# Antibody Fv designs against a halobacterial phosphopantetheine-binding protein

## The starting design

The starting design is an antibody Fv modelled against an acidic surface of a phosphopantetheine-binding protein from Halobacteria. All structures and binding outcomes here are computational estimates, and none has been measured.

Target sequence: MSTTTESTVDEIVAERLGLAESAFDDETRFEEDVDAESLDLVELAEAVEATVGVHVPDEDLADLETVGEFKAYVAERA

Starting design: VH: EVQLVESGGGLVQPGGSLRLSCAASGFTDKKGYMSWVRQAPGKGPEWVANILLSGGSTHYVDSVKGRFTISRDNAKNSLYLQMNSLRAEDTAVYYCARIDLEESAFSYWGQGTLVTVSS VL: DIQMTQSPSSLSASVGDRVTVTCRASEFVRNFLNWYQQKPGKAPKVLIYAANTLQSGVPSRFSGSGSGTDFTLTISSLQPEDFATYYCQQSNYPPLTFGQGTKLEIK

A model of the two together, with the target as the first chain:
């Protein structure tokens, strides 16, 4: 079950990575499955902070492999 | 060469069950998703279900939820649609189709298999 | 669900004519709007994806435009093989809905 925060993060992921929302799920890996690069992830984290108010430090970002992990990280701190 | 070949269509009574299969070949990656798309006589296509190739999650059109199950067999590179509690309005040609991540469009289609639900 | 409304539902035209078909989404679909051609007894074939990107192997007389909710397919000079039914389809949000179709017939 998604929260409103998790739904907002899905929208940000979709917009920043140029993906349809139908094109990924929580198990989708940023690098391996959708070819996101380090800069893409940094820009994603910046967009989340601007929209949701949650800061994702670079060292934590490096450990978030999947969309679901990223969403959970943000939702826990929102 | 990319190929999608459906099988398993036929005539079935209302309330019955049917299992469709789709053999996929020639794909070089696991990105995107596989779908069933149906087309009733004289009507436009209707997306029925998909399964994401990366995470395996599934989505269904509301009219088939609880009755249809999409699944795949990675070893056989095959897609299935288990259809239970069939109704007359499920009568259609069922296509196996694939969306690649970059295009977000149904770029590959099988030839279709006819399902007729009638007394 | 996002409703896709195509206009017109049918159209008669001659070889050489310029034809436009419109598609309106009931909600914003970004640029995830596709156009398909379908001939009797065959599966649909994608012509345009991402609103305006021509699929490989599709003749340049086909073009797409629009974003958000309003989209147009244009065929600049009809050829005999273009008489078919055309569908728009959004792929941004499930269900991945199709328009009702535009049947293009020879005049």
């Amino acid at each position: 079950m998604s929260t409103t925060t998790e739904s907002t993060v899905d929208e940000i992921v979709a917009e920043r990575l140029g993906l349809a929302e139908s094109a990924f799920d929580d198990e989708t890996r940023f690098e391996e499955d959708v070819d996101a690069e380090s800069l893409d992830l940094v820009e994603l984290a910046e967009a989340v902070e601007a929209t949701v108010g949650v800061h994702v430090p670079d060292e934590d970002l490096a450990d978030l492999e999947t969309v679901g992990e990223f969403k959970a990280y943000v939702a826990e701190r929102a | 060469e990319v190929q999608l070949v459906e099988s398993g269509g036929g005539l079935v009574q209302p309330g019955g069950s049917l299992r469709l299969s789709c053999a996929a070949s020639g794909f070089t990656d696991k990105k995107g998703y596989m779908s069933w798309v149906r087309q009733a006589p004289g009507k436009g296509p209707e997306w029925v279900a998909n399964i994401l190739l990366s995470g395996g999650s599934t989505h269904y059109v509301d009219s088939v939820k609880g009755r249809f199950t999409i699944s795949r067999d990675n070893a056989k590179n095959s897609l299935y649609l288990q259809m239970n509690s069939l109704r007359a309005e499920d009568t259609a040609v069922y296509y196996c189709a694939r969306i690649d991540l970059e295009e977000s469009a149904f770029s590959y289609w099988g030839q279709g298999t006819l399902v007729t639900v009638s007394s | 669900d996002i409703q896709m409304t195509q206009s017109p539902s049918s159209l008669s035209a001659s070889v050489g004519d310029r034809v436009t078909v419109t598609c309106r989404a009931s909600e914003f679909v970004r640029n995830f709007l596709n156009w398909y051609q379908q001939k009797p007894g065959k599966a649909p074939k994608v012509l345009i994806y991402a609103a305006n990107t021509l699929q490989s192997g599709v003749p340049s007389r086909f073009s797409g435009s629009g974003s958000g909710t309003d989209f147009t397919l244009t065929i600049s000079s009809l050829q005999p093989e273009d008489f078919a039914t055309y569908y728009c389809q959004q792929s941004n949000y499930p269900p991945l809905t199709f328009g009702q179709g535009t049947k293009l017939e020879i005049k």

Binder residues carry H: for the heavy chain or L: for the light, and target residues have no prefix. Numbering is sequential along each chain.

The light chain covers the target from A14 to S22. L:R30 hydrogen-bonds to the backbone of A14 and L19, L:F32 rests on L19 and A20, and CDR-L3 meets E21 and S22, partly through backbone hydrogen bonds. On the heavy side, H:Y33 contacts S22 and A23, H:L52 lies against F24 and D25, and H:L101 against L19 and V34. H:S54 and H:S57 hydrogen-bond to T28 and D25 respectively, and H:K31 forms a salt bridge with D35.

Each design is made from, and compared with, the best one so far, called the parent sequence.

## CDR-H2 and neighbouring loops

The swap H:G56N leaves predicted binding about the same. The glycine only grazes D25, and the asparagine makes no lasting contact. Nearby, H:S54 trades its bond to T28 for bonds to R29 and D33, while H:L52 leaves F24 and D25. The parent sequence is kept.

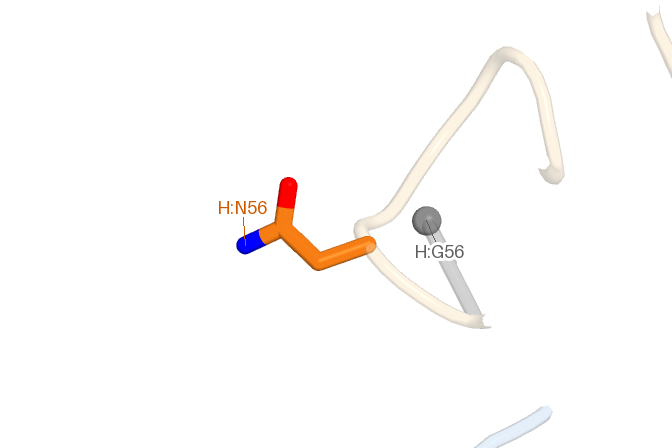
H:G56N with the old binder laid onto the new pose and no target residue close enough to draw; close-ups show old side chains in gray, new ones in orange and target residues in blue. Only one of the repeated predictions is pictured each time, with dashes for its possible hydrogen bonds; the text counts only contacts that most of the models share.

With H:G55R and H:S57Y together, predicted binding is far weaker, and both are dropped. H:G55 sits at the fringe of D25 and E27, while H:S57 bonds to D25 through both backbone and side chain. The new design cannot be placed with confidence. Two large side chains may crowd this turn, but their effects cannot be separated.

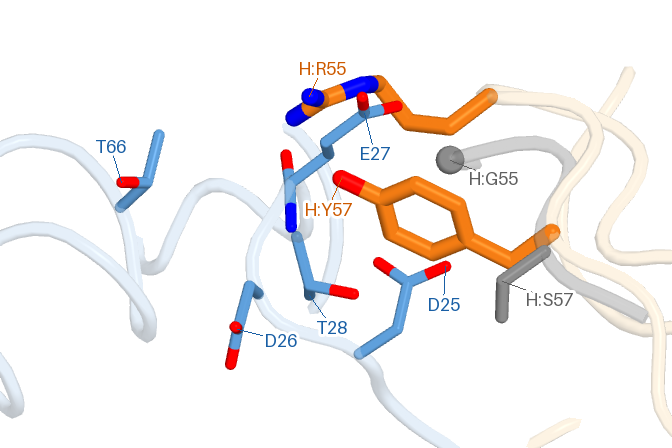
H:G55R and H:S57Y laid onto the earlier pose, with target D25, D26, E27 and T28.

Pairing L:F32P with L:Y93M gives a design that scores far below the parent sequence and is discarded. The swaps remove the ring covering L19 and A20 and the tyrosine that leans on and bonds to E21. No reliable pose emerges. Lost aromatic packing is a plausible cause, as is proline's constraint on the CDR-L1 backbone.

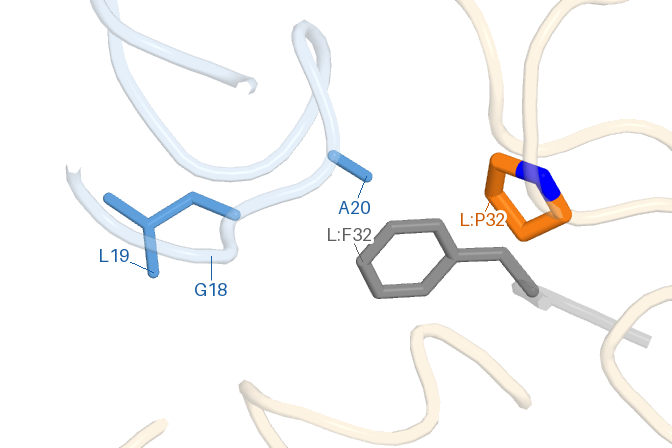
L:F32P beside target G18, L19 and A20.

The combination of H:S57V and H:L101H is predicted to diminish binding and is not kept. Valine lacks the hydroxyl that H:S57 offers D25, and histidine puts a polar ring where leucine meets L19 and V34. The pose is uncertain, and either swap could be responsible.

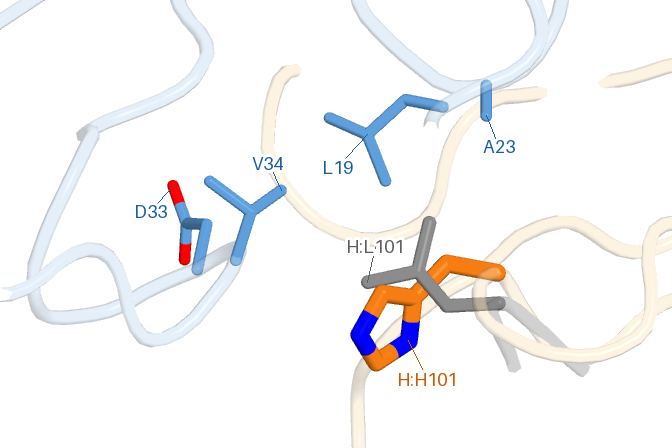
H:L101H with target L19, A23, D33 and V34.

## Around S22 and D33

L:P94K is predicted to boost binding, and this design becomes the parent sequence. Proline simply rests against S22. Lysine keeps that contact and adds hydrogen bonds to the backbone of S22 and F24, suggesting that exposed carbonyls here welcome a long, positively charged donor. The heavy chain also adjusts: H:Y33 switches its bond from S22 to the A23 backbone, H:L52 moves from F24 and D25 to D33, and H:S54 gains a backbone bond to R29.

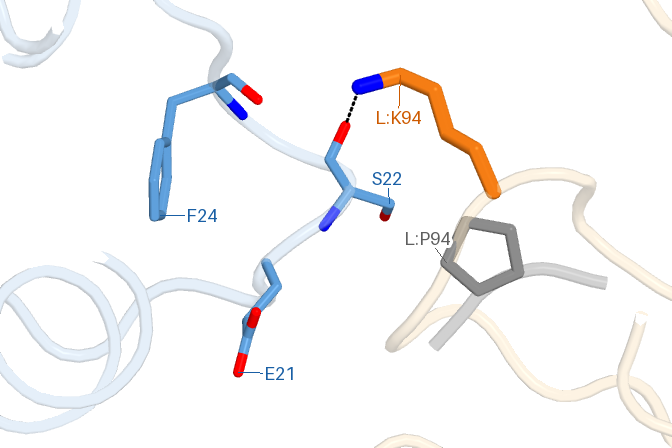
L:P94K with target E21, S22 and F24.

After H:S54G, predicted affinity is essentially unchanged, so the serine stays. It bonds to R29 and D33, whereas glycine hardly reaches either, and H:L52 also loses its contact with D33. The serine's bonds therefore seem to contribute little overall.

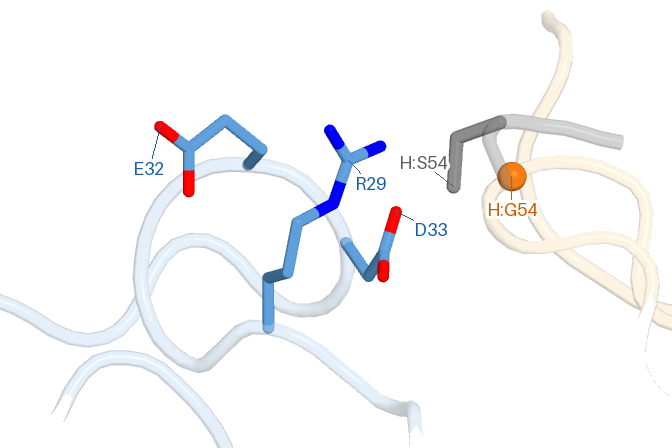
H:S54G near target R29, E32 and D33.

When H:S54G is combined with L:R30K, predicted affinity is lower, and neither is adopted. In the parent sequence, L:R30 forms a salt bridge with E15 and bonds to the L19 backbone, but lysine only brushes E21. Glycine again gives up the bonds to R29 and D33, and L:K94 loses its bond to F24. Since H:S54G alone is neutral, L:R30K is the likelier cause. Arginine's longer, branched head may span partners that lysine cannot.

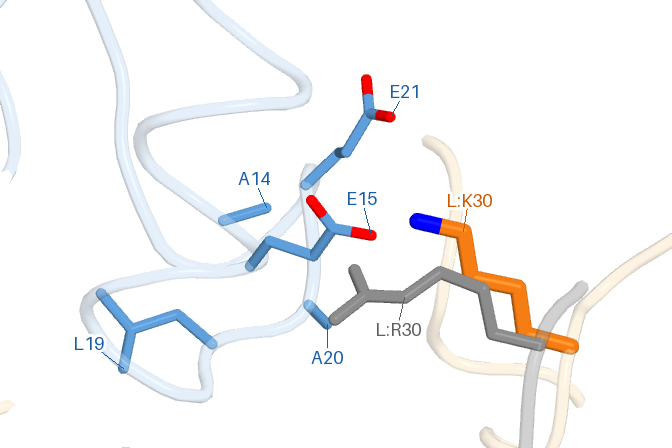
L:R30K with target A14, E15, L19, A20 and E21.

The design carrying H:L101R and L:K94R scores above the parent sequence and replaces it. H:L101 offers only nonpolar contact with A23 and V34. Arginine lies along L19 and V34, bonds to the D33 backbone and forms a salt bridge with D35. L:R94 reproduces the lysine's contacts with S22 and F24. The added polar contacts are at H:R101, which suits its acidic surroundings, but neither swap is tested alone to establish the credit.

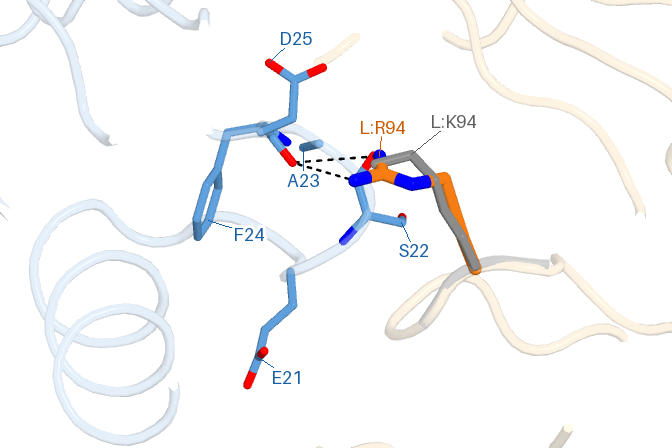
L:K94R with target E21, S22, A23, F24 and D25.

For H:S54I, predicted binding is weaker, and the serine is retained. Its hydrogen bonds to R29 and D33 disappear, leaving isoleucine in only marginal contact. Glycine loses those bonds without penalty in an earlier parent sequence, so the cost more likely comes from a bulky, nonpolar side chain beside charged residues.

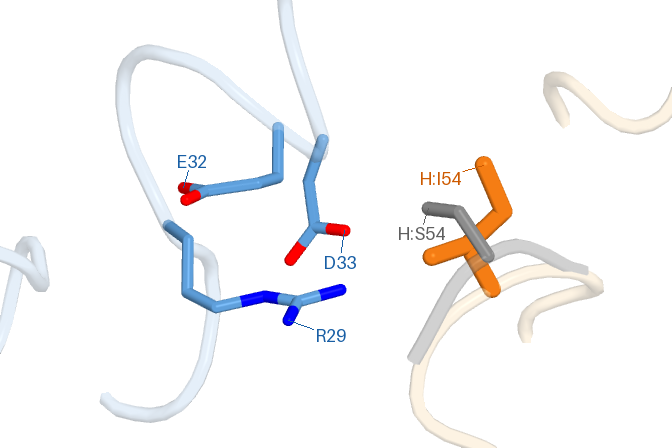
H:S54I near target R29, E32 and D33.

## The CDR3 loops and the D25 region

H:S104P makes no clear difference to predicted binding and is not carried forward. Serine just skims A20, and proline has no consistent partner, as expected of a position at the margin of the interface.

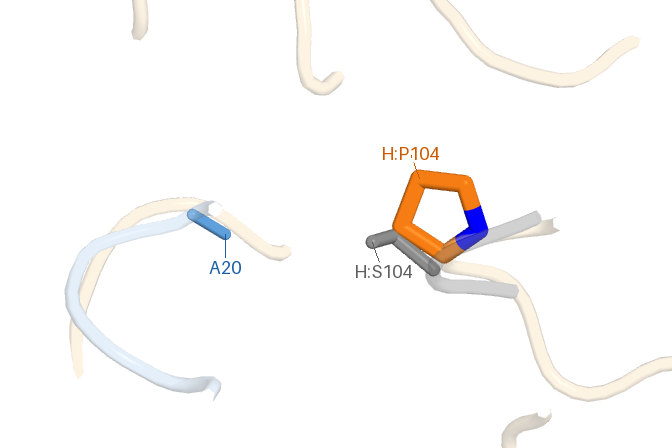
H:S104P near target A20.

With L:Y93F, the design scores level with the parent sequence, which stays in place. Both rings lie against E21, and the tyrosine makes no hydrogen bond there in this parent sequence, so its hydroxyl appears dispensable. H:S54 loses its backbone bond to R29 without evident cost.

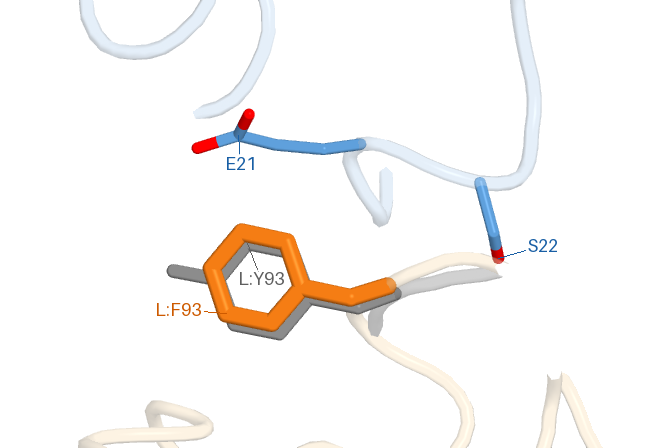
L:Y93F with target E21 and S22.

Predicted affinity for H:L52R is higher, making this design the parent sequence. Leucine only rests on D33. Arginine forms salt bridges with D25, E27 and D33, and also lies along E27 and bonds to its backbone. A positive charge amid these carboxylates probably explains the gain. H:Y33 picks up bonds to D25 and H:S57 contacts E27, while H:H59 loses its bond to D25 and H:R101 leaves L19 and V34.

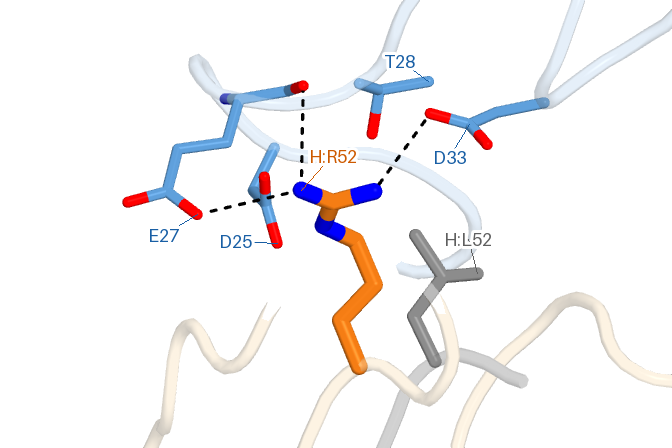
H:L52R with target D25, E27, T28 and D33.

L:L96R is predicted to diminish binding sharply and is rejected. Leucine scarcely meets S22, and arginine gains a hydrogen bond to its backbone. However, H:K31 loses its contacts with E32 and D33, and H:Y33 its bond to the D25 backbone. Position L:96 typically lies where the two antibody chains meet, so a large charged residue may disturb their fit, though the contacts do not establish this.

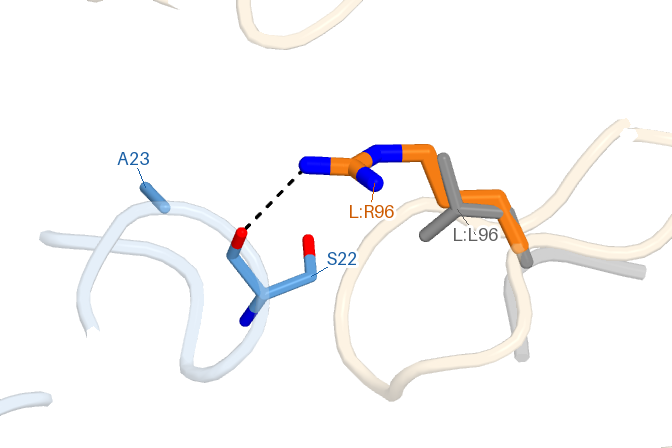
L:L96R beside target S22 and A23.

The L:R94Y design scores far below the parent sequence, so arginine remains. It bonds to the backbone of S22 and F24, whereas tyrosine yields no trustworthy pose. Taken with the proline and lysine designs, this suggests that the site prefers a flexible cation and has trouble accommodating a broad, rigid ring.

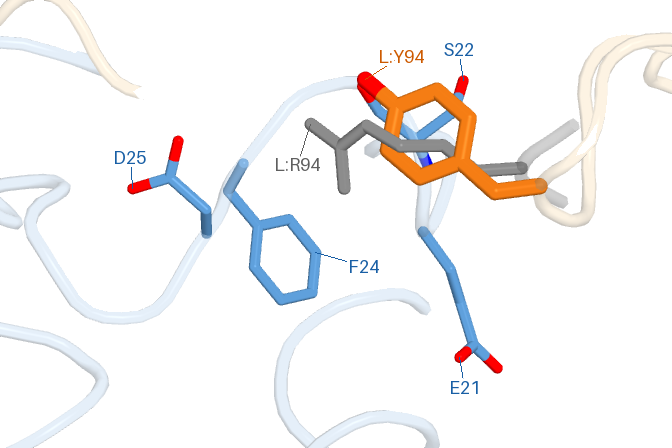
L:R94Y laid onto the earlier pose, with target E21, S22, F24 and D25.

With H:R52Q, predicted binding is much weaker, and the swap is set aside. The salt bridges to D25, E27 and D33 vanish. The binder shifts, with glutamine touching D25 and bonding to D26, while H:K31 loses E32, D33 and D35. Neutral hydrogen bonding apparently cannot replace arginine's charge and reach.

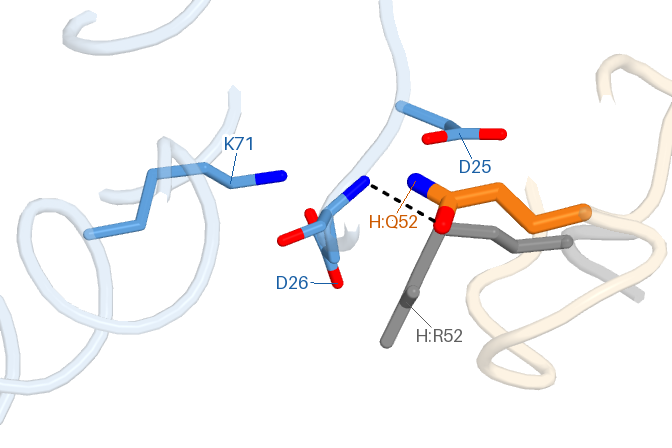
H:R52Q with the old binder laid onto the new pose, showing target D25, D26 and K71.

H:Y33F leaves predicted affinity about where it was, and the tyrosine is kept. Phenylalanine preserves the packing against A23 and F24 but loses the bonds to D25. H:H59 regains a hydrogen bond to D25, which may compensate.

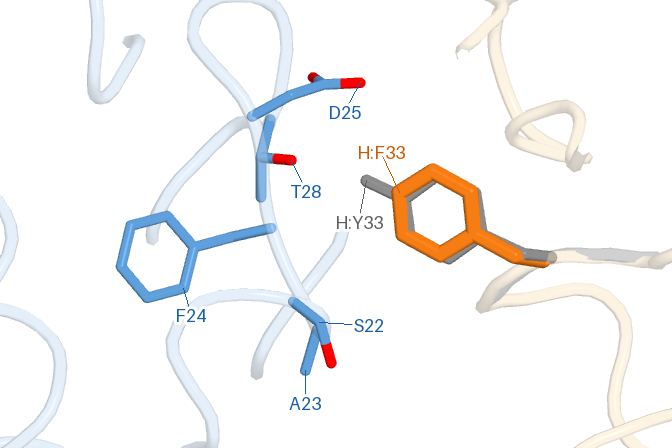
H:Y33F with target S22, A23, F24, D25 and T28.

## The resulting complex

The best design overall carries H:L52R, H:L101R and L:P94R, the last reached by way of lysine. Its predicted binding is far stronger than that of the starting design, and its interface is modelled with confidence.

Final design: VH: EVQLVESGGGLVQPGGSLRLSCAASGFTDKKGYMSWVRQAPGKGPEWVANIRLSGGSTHYVDSVKGRFTISRDNAKNSLYLQMNSLRAEDTAVYYCARIDREESAFSYWGQGTLVTVSS VL: DIQMTQSPSSLSASVGDRVTVTCRASEFVRNFLNWYQQKPGKAPKVLIYAANTLQSGVPSRFSGSGSGTDFTLTISSLQPEDFATYYCQQSNYRPLTFGQGTKLEIK

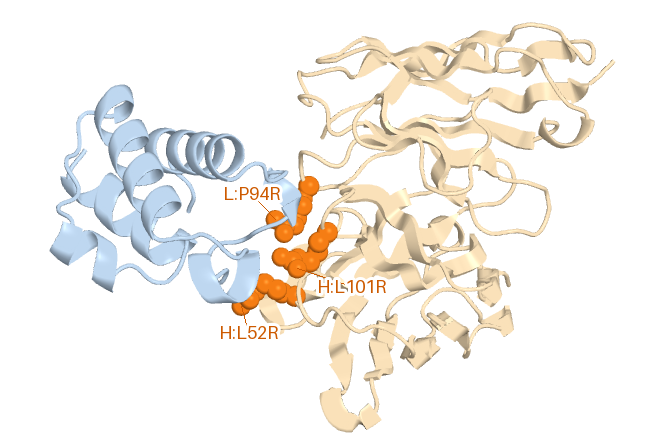
The whole final complex, with the target in pale blue, the binder in pale orange and side chains that differ from the start as orange spheres.

## What the target wants

The predictions favor long, positively charged side chains placed where they can reach carboxylates or exposed backbone. The clearest cases are arginine at H:52, among D25, E27 and D33, and lysine or arginine at L:94, against the S22 and F24 backbone. H:R101 and H:K31 pair with D35, although their separate contributions are untested. At L:30, near A14, E15 and L19, arginine appears preferable to lysine.

Around these charges, the modelled interface uses aromatic rings: H:33 on A23 and F24, L:93 on E21, and L:32 on L19 and A20. Tyrosine and phenylalanine score alike at the first two. L:S91 and L:N92 hold the E21–S22 stretch through backbone bonds. Small residues suit H:54, and H:S57 supplies a hydroxyl to D25, while the peripheral H:56 and H:104 tolerate the swaps tried.

The predictions argue against glutamine at H:52, tyrosine at L:94, isoleucine at H:54, and the paired swaps that replace H:S57 or remove the light-chain rings. They also disfavor arginine at L:96, so even on this acidic target, added positive charge seems to help only where it fits.